User: The target is AMP-dependent synthetase and ligase from Nitrosopumilales.

Target sequence: MLSYLNKKISDAASIAIPDDITGEAIVVFFVSDVSEKLPVSEISDYVAEKIGKLARPKLLFQLSDLPKTRTGKIMRRLLKSKLLGDDLGDLSSLENPDVLDEIEKLS

Starting nanobody binder, numbered sequentially: DVQLVESGGGVVQPGGSLRLSCVASGYTFGYAYMGWYRQAPGKEREKVAHILVGGNQYYADSAKGRFTISRDESKNTVYLQMNSLRPEDTAAYYCRAQPEYQIEAYWGQGTLVTVSS

A model of the two together, with the target as the first chain:
């Protein structure tokens, strides 16, 4: 089972956004280079194993990569700021700036 | 099946206003993401605005201060109020929505906005 990180999903991150009914909604960004639609349950299982979150994600986005530091740490605040329309702040730690264009297109 | 139907496009003079509507149907629960995109002739499609579950709004720089996105959750409808229209706003405007708990997003057929004297 350690190898299912290599199946169809190579990386993922989750953030929380405001939700009027539940207080917060979970948003998942996942990295996959397959063109076929992935089941939400498969993405949720990946997230639960990798990062320990069991909450059902209300919103999911597929990206080709995640914003990362040079050491590979995922910069979740950039994902959240882009989605919420907030200023991105300091980008000096961002190793892969091209990902910002993809986050802008979140479509 | 989810379907999105846009309306409210038309021809308007510079400085005028239009309100676009998009009605989403065919899904039992709500929509976590609803947005407006546009495509002018010979250009790539671009995001104009989006609204999230919880009400947070995003605007592209070209829309800030002139356009307002809103939604009526009881009708699964998203609106784009466009004020101070310019010839550069001439485009086909498309609605995009993503149902809660799904990856797939859906697009409307588009509604044409022409700003000319």
């Amino acid at each position: 089972m350690l190898s299912y990180l290599n199946k169809k999903i190579s990386d993922a991150a989750s953030i929380a956004i405001p939700d009027d009914i539940t207080g917060e909604a979970i948003v998942v960004f996942f990295v996959s280079d397959v063109s076929e639609k992935l089941p939400v349950s498969e993405i949720s299982d990946y997230v639960a194993e990798k990062i320990g979150k069991l909450a059902r994600p209300k919103l999911l986005f597929q990206l080709s990569d995640l914003p990362k530091t040079r050491t590979g740490k995922i910069m979740r605040r950039l994902l959240k700021s882009k989605l919420l329309g907030d200023d991105l702040g300091d980008l000096s730690s961002l190793e892969n700036p091209d990902v910002l264009d993809e986050i802008e297109k979140l479509s | 099946d989810v379907q999105l139907v846009e309306s409210g496009g038309g021809v308007v003079q510079p400085g005028g206003s239009l309100r676009l509507s998009c009605v989403a149907s065919g899904y039992t629960f709500g929509y976590a993401y609803m947005g407006w995109y546009r495509q002018a002739p010979g250009k790539e499609r671009e995001k104009v605005a989006h609204i999230l579950v919880g009400g947070n709004q995003y605007y592209a720089d070209s829309a800030k201060g002139r356009f307002t996105i809103s939604r009526d959750e009881s009708k699964n409808t998203v609106y784009l109020q466009m004020n101070s229209l310019r010839p550069e706003d001439t485009a086909a405007y498309y609605c995009r929505a993503q149902p809660e708990y799904q990856i797939e997003a859906y697009w409307g057929q588009g509604t044409l906005v022409t700003v000319s004297s």

Model: All structures and binding outcomes here are computed predictions, with no affinity measurements behind them.

User: The first trial makes His50Ile, Leu52Val and Tyr58His in the binder's CDR2. His50 hydrogen-bonds to target Leu83's backbone, Leu52 contacts target Ile17 and Leu83, and Tyr58 hydrogen-bonds to target Glu104. Does this reduce affinity?

Model: Yes, predicted affinity falls sharply, and no reliable pose emerges. Isoleucine cannot make histidine's hydrogen bond, which may contribute.

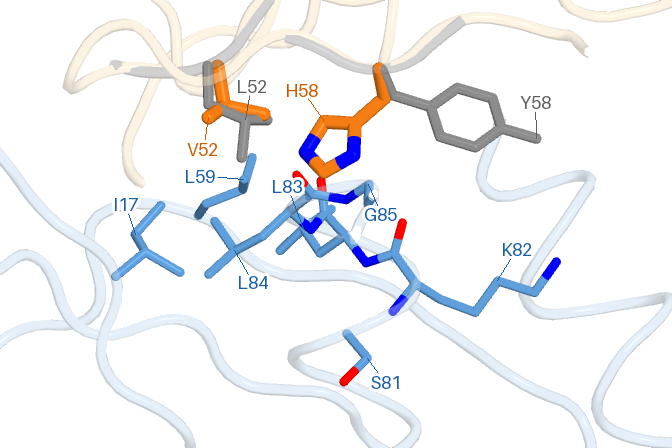
Tyr58His and Leu52Val overlaid on the earlier pose near target Ile17 and Leu83, with old side chains gray, new ones orange and target residues blue. These views use one predicted model apiece and draw its polar contacts as dashes; the text goes by what most predictions agree on, which may be fewer bonds.

User: Do Leu52Asp, Gln57His, Glu100Leu and Ile103Val enhance binding? Gln57 grazes target Leu84. In CDR3, Glu100 meets target Lys58, and Ile103 sits among target Phe30, Leu38, Val40, Ile43 and Leu60.

Model: No, predicted binding is far weaker, with no dependable pose. Aspartate probably suits Leu52's hydrophobic surroundings poorly, though no substitution is isolated.

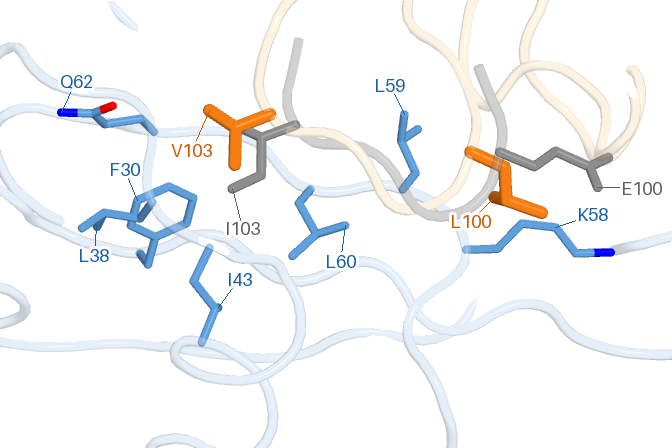
Ile103Val and Glu100Leu overlaid on the earlier pose near target Phe30 and Lys58.

User: Choose beneficial, detrimental or neutral for Gly54Ala, Tyr101Asn, Ile103Trp and Glu104Asp. Gly54 skims target Pro18 to Asp20, Tyr101 lies along target Arg56 to Lys58, and binder Glu104 salt-bridges target Lys37.

Model: Strongly detrimental, by prediction, and the pose is uncertain. Tryptophan may crowd Ile103's pocket, while asparagine gives up a broad aromatic surface.

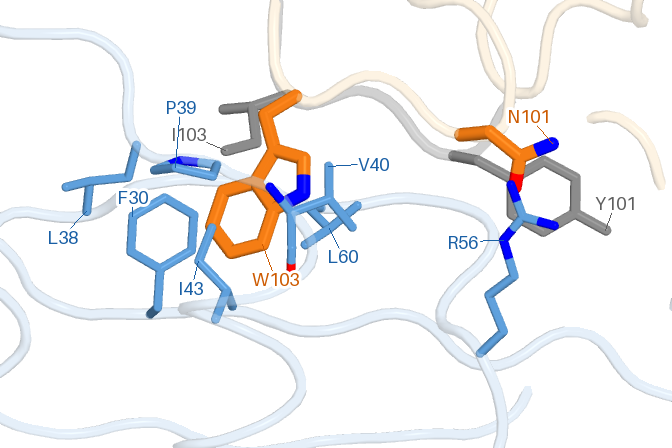
Ile103Trp and Tyr101Asn overlaid on the earlier pose near target Phe30 and Arg56.

User: I'm worried Gly54Glu, Asn56Asp and Ile103Thr might wreck binding. Asn56 rests against target Leu84. Should I be?

Model: Yes, binding is predicted to worsen greatly, leaving no trustworthy pose. Plausibly, the new acids repel target Asp19 and Asp20, and threonine is too polar for the pocket.

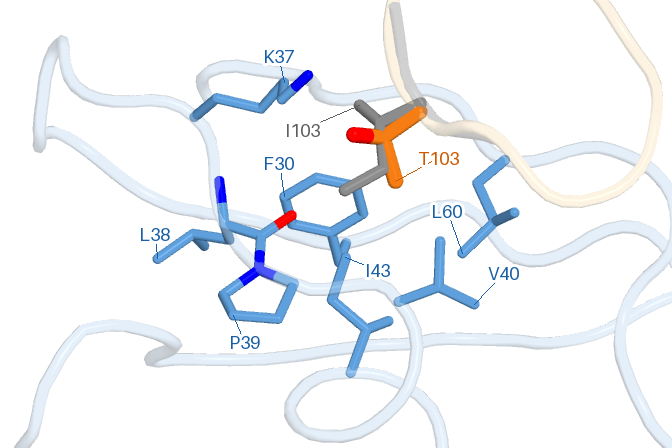
Ile103Thr overlaid on the earlier pose near target Phe30, Val40 and Ile43.

User: Do Leu52Ile, Val53Pro and Glu100Tyr reduce affinity? Val53 touches target Asp19, and Glu100 target Lys58.

Model: Yes, predicted affinity drops steeply. Without a credible pose, contacts cannot explain why.

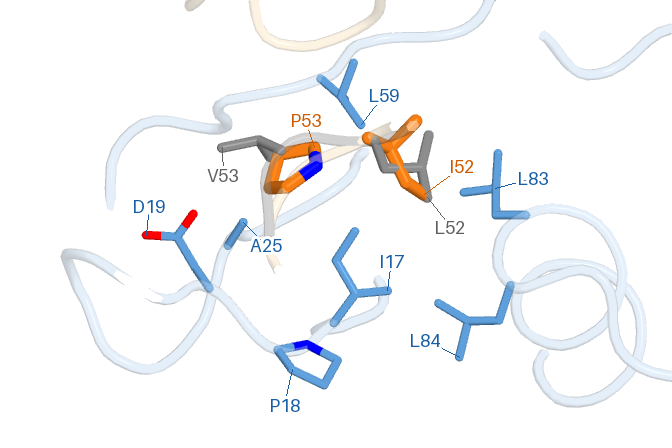
Leu52Ile and Val53Pro near target Ile17, Asp19 and Leu83.

User: Does Gly55Asn enhance binding? This CDR2 glycine has no stable target contact.

Model: No, predicted binding is about the same. Asn55 also stays clear of the target, which probably explains the tolerance. The starting sequence remains the working design.

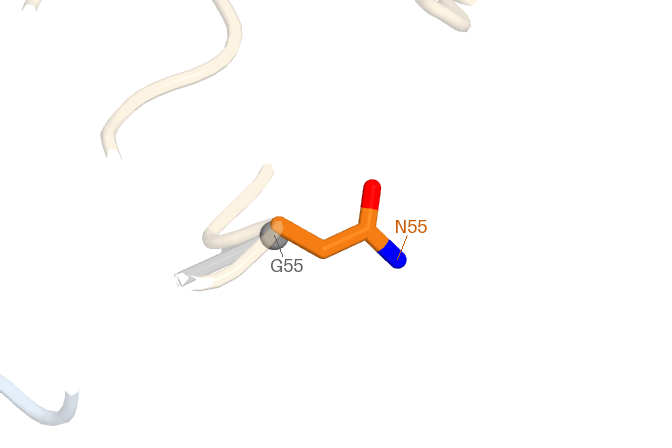
Gly55Asn, with no target residue close enough to draw.

User: How would you label Asn56Ile, Gln57Thr and Ala105Gly? The first two sit by target Leu84, while CDR3's Ala105 makes no lasting contact.

Model: Detrimental, in the prediction. Ile56 adds contact with target Pro18, but binder Tyr33 loses target Leu59 and Phe61. That lost hydrophobic packing may outweigh the gain.

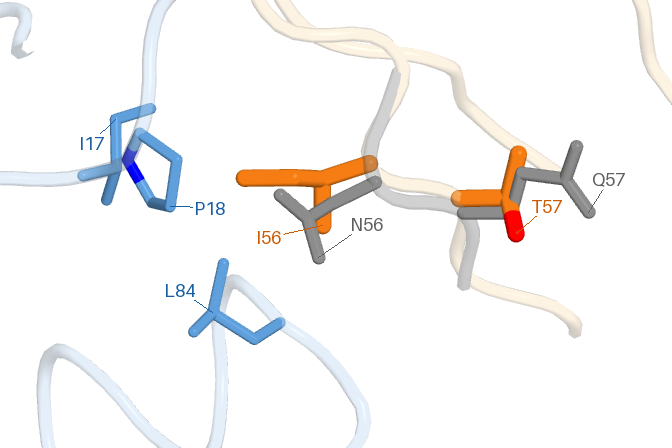
Asn56Ile and Gln57Thr near target Pro18 and Leu84.

User: Should I worry about Val53Ala, Gly54Lys and Tyr101Leu? The first two positions face target Asp19, and Tyr101 forms a backbone hydrogen bond with target Lys58.

Model: Yes, binding is predicted to be much worse, with no settled pose. Lysine offers a complementary charge, but its bulk, or the lost tyrosine ring, may cost more.

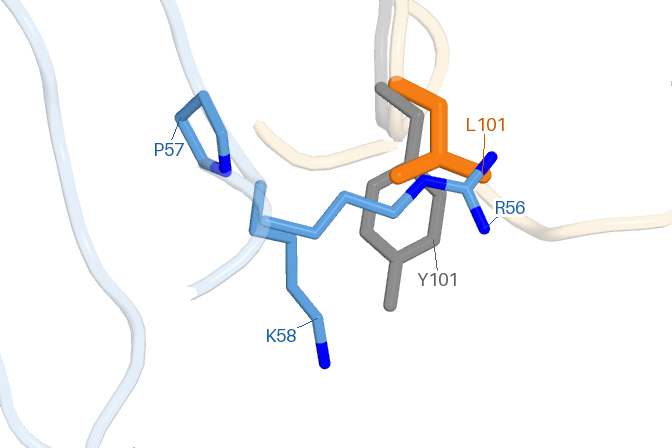
Tyr101Leu overlaid on the earlier pose beside target Arg56, Pro57 and Lys58.

User: Do Leu52Ile, Val53Pro, Tyr58Ala and Ile103Val reduce affinity? The old residues contact target Ile17, Asp19, Glu104 and the Phe30 pocket, respectively.

Model: No, predicted affinity increases, and this becomes the working design. Ile52 adds target Leu59, and Pro53 adds target Ile17 and Lys58. Ala58 loses the hydrogen bond to target Glu104, which now pairs with framework Lys47. Val103 keeps only target Phe30 and Leu60. CDR2 may sit better without the bulky tyrosine; since Ile52 and Pro53 also appeared in a poor variant, context seems to matter.

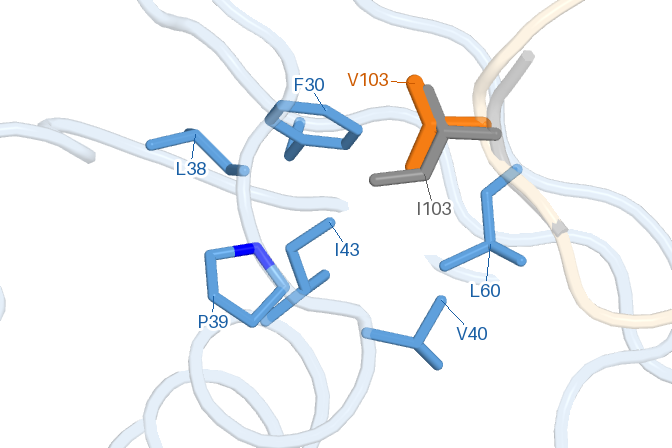
Ile103Val near target Phe30 and Leu60.

User: Does Ala105Ser enhance binding? Ala105 has no steady partner on the target.

Model: Yes, predicted binding improves, so Ser105 joins the working design. It makes no stable target contact itself, but binder Arg96 gains a hydrogen bond to target Lys105's backbone. Binder Lys47 trades its salt bridge with target Glu104 for a hydrogen bond to that residue's backbone. The benefit is probably indirect, perhaps through CDR3's shape.

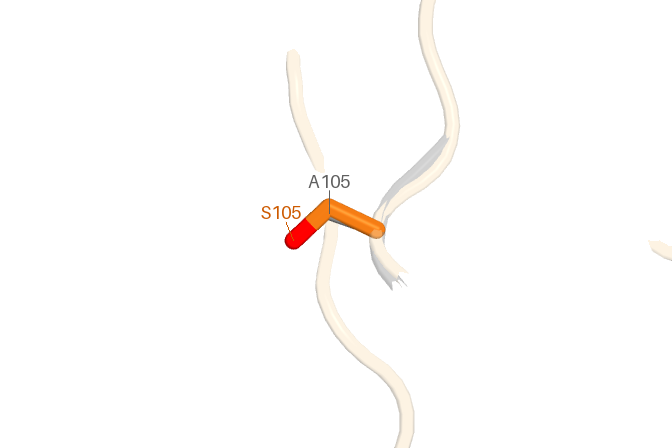
Ala105Ser, with no target residue within drawing range.

User: Which label fits Ala32Gly, Pro53Ile, Gln57Thr and Glu100Lys? CDR1's Ala32 touches target Lys58 and Leu59, Pro53 touches target Asp19 and Lys58, Gln57 grazes target Leu84, and Glu100 now salt-bridges target Lys58.

Model: Neutral, as predicted, so none is kept. Ile53 adds target Ala25 and Leu59, while Gly32 and Lys100 make only faint contact. Gains may offset losses, or the salt bridge may matter little.

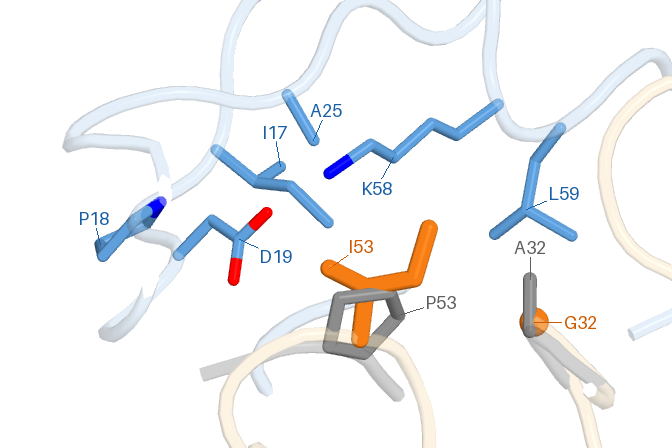
Pro53Ile and Ala32Gly near target Ala25, Lys58 and Leu59.

User: Could Phe29Gly, Gly55Asn and Glu100Tyr wreck binding? Neither Gly55 nor CDR1's Phe29 holds onto the target, while Glu100 pairs with target Lys58.

Model: No, they are predicted to enhance it, and all three enter the working design. Tyr100 lies against target Lys58, where a ring could suit lysine's long hydrocarbon stem. Binder Lys47 regains its salt bridge, and it and Tyr33 reach target Ser107. Gly55Asn was neutral alone, hinting at the other two, but the credit cannot be divided.

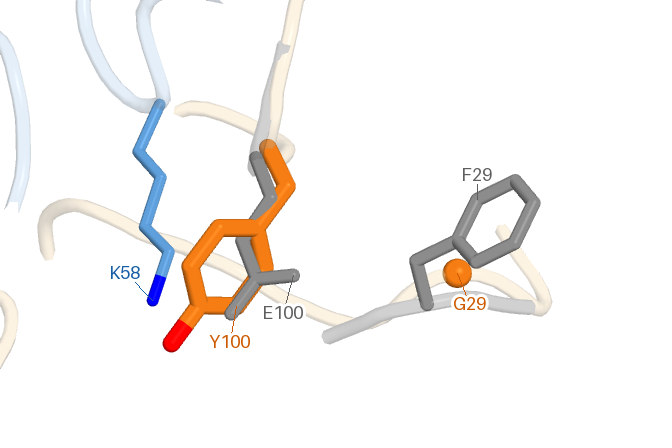
Glu100Tyr and Phe29Gly, with target Lys58.

User: Does restoring isoleucine with Val103Ile reduce affinity? Val103 now contacts only target Phe30.

Model: No, predicted affinity holds steady, and valine stays. Ile103 also reaches target Leu38, Ile43 and Leu60, so filling more of this pocket apparently adds little.

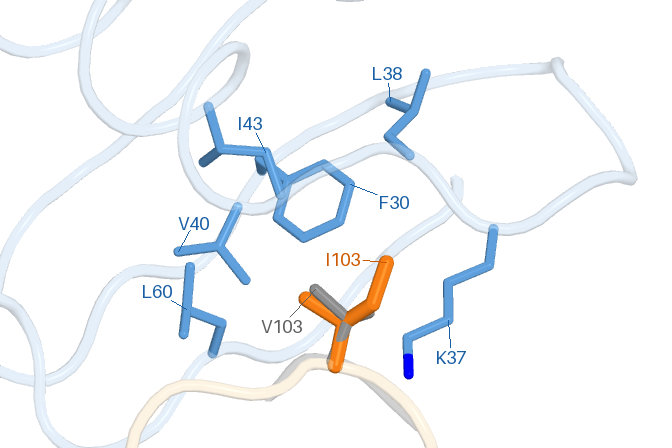
Val103Ile among target Phe30, Leu38, Ile43 and Leu60.

User: Do Gly54Thr, Asn56Phe, Pro99Ile and Val103Ile enhance binding? Gly54 skims the target's Asp20 loop, Asn56 now hydrogen-bonds to target Pro18's backbone, and CDR3's Pro99 grazes target Lys58.

Model: No, predicted binding falls greatly. Thr54 meets target Asp20, Phe56 keeps contact but loses the hydrogen bond, and Ile99 gains nothing. Val103Ile was neutral alone, so the lost bond or altered loop shapes are likelier causes.

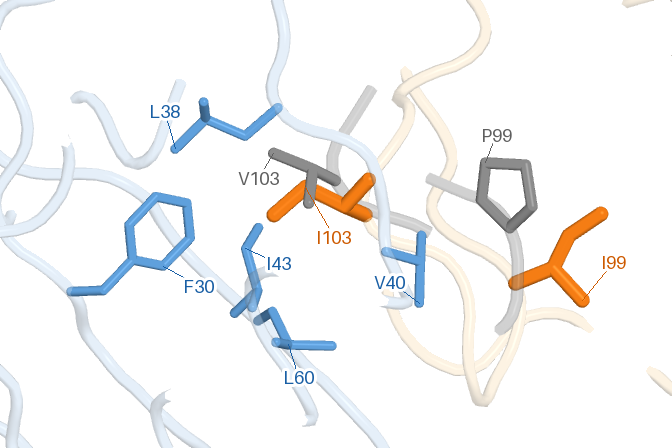
Val103Ile and Pro99Ile, with target Phe30, Ile43 and Leu60.

User: What label suits Ala32Ser, Pro53Gly, Tyr100His and Tyr101Ala? Ala32 and Pro53 contact target Leu59, and both tyrosines contact target Lys58.

Model: Strongly detrimental, according to the prediction. Ser32 and His100 keep contact, but Gly53 loses target Leu59. Ala101 retains its backbone hydrogen bond yet stops packing against target Pro57 and Lys58. Stripping away these nonpolar surfaces probably loosens the fit.

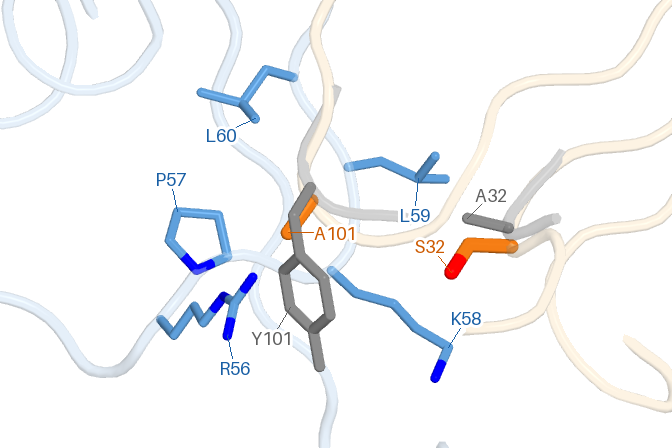
Tyr101Ala and Ala32Ser beside target Arg56 to Leu60.

User: Should Asn56Tyr, Arg96Lys, Pro99Val and Val103Met worry me? CDR3's Arg96 hydrogen-bonds to the backbones of target Lys105 and Leu106; the others meet target Pro18, Lys58 and Phe30, respectively.

Model: Yes, binding is predicted to worsen markedly. Tyr56 loses the hydrogen bond to target Pro18, and Lys96 keeps only the one to target Leu106. Met103 adds target Ile43. The lost bonds may matter, as may replacing the rigid proline.

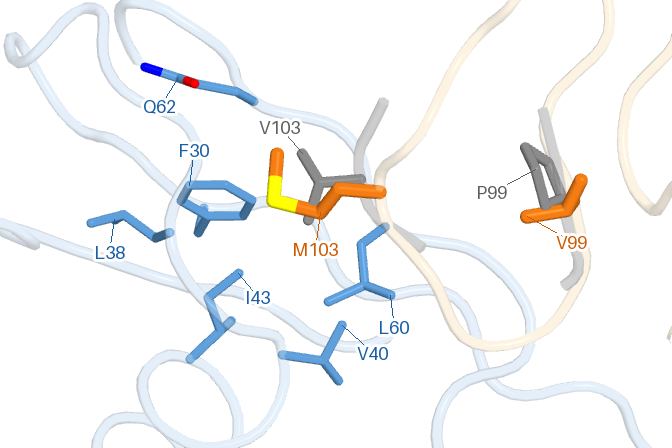
Val103Met and Pro99Val, with target Phe30 and Ile43.

User: Does Gly54Asp reduce affinity? Gly54 only brushes target Pro18, Asp19 and Asp20.

Model: Yes, predicted affinity decreases. Asp54 contacts all three and hydrogen-bonds to target Asp20's backbone, but brings like charges together. Repulsion may contribute, though variants with alanine, lysine or threonine here also fared badly alongside other substitutions. The loop may simply need glycine's small size or flexibility.

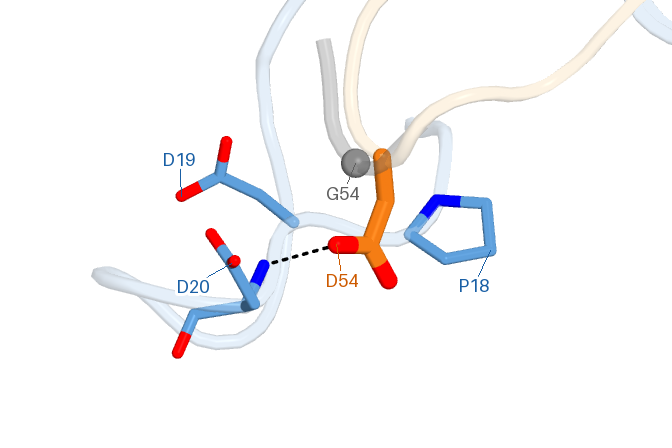
Gly54Asp beside target Pro18, Asp19 and Asp20.

User: Which design is best overall, and what does this target want?

Model: The best carries Phe29Gly, Leu52Ile, Val53Pro, Gly55Asn, Tyr58Ala, Glu100Tyr, Ile103Val and Ala105Ser. It is predicted to bind far better than the start, with a confidently modelled interface.

Its sequence: DVQLVESGGGVVQPGGSLRLSCVASGYTGGYAYMGWYRQAPGKEREKVAHIIPGNNQAYADSAKGRFTISRDESKNTVYLQMNSLRPEDTAAYYCRAQPYYQVESYWGQGTLVTVSS

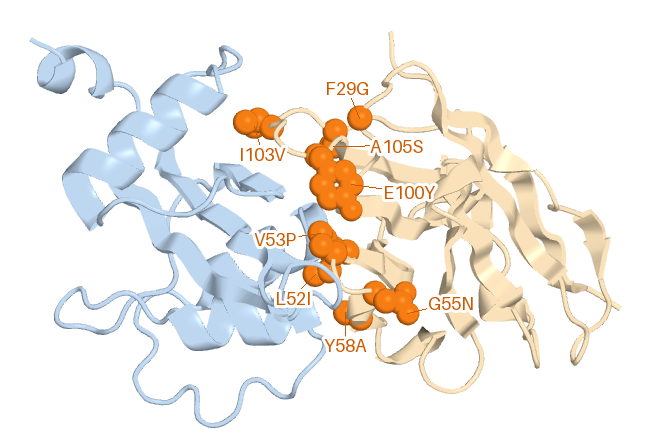
The whole final complex, with the target pale blue, the binder pale orange and side chains that differ from the start as orange spheres.

The predictions favor nonpolar side chains at binder positions 52 and 53, against target Ile17, Leu59 and Leu83. They favor Tyr101 along target Arg56 to Lys58, accommodate another tyrosine at 100, and accept valine or isoleucine at 103 against target Phe30. Serine at 105 seems to help indirectly.

Polar anchors surround that packing. Binder His50, Asn56, Arg96 and Gln98 hydrogen-bond to the target's backbone, while binder Glu44, Lys47 and Glu104 pair with target Lys105, Glu104 and Lys37, respectively.

The predictions argue for keeping Gly54 and, above all, for avoiding an acid there. More tentatively, since these substitutions came in groups, they disfavor replacing Asn56, Pro99 or Tyr101, putting a charge at 52, or putting a polar or very large residue at 103. Extra contacts alone do not ensure better predicted binding.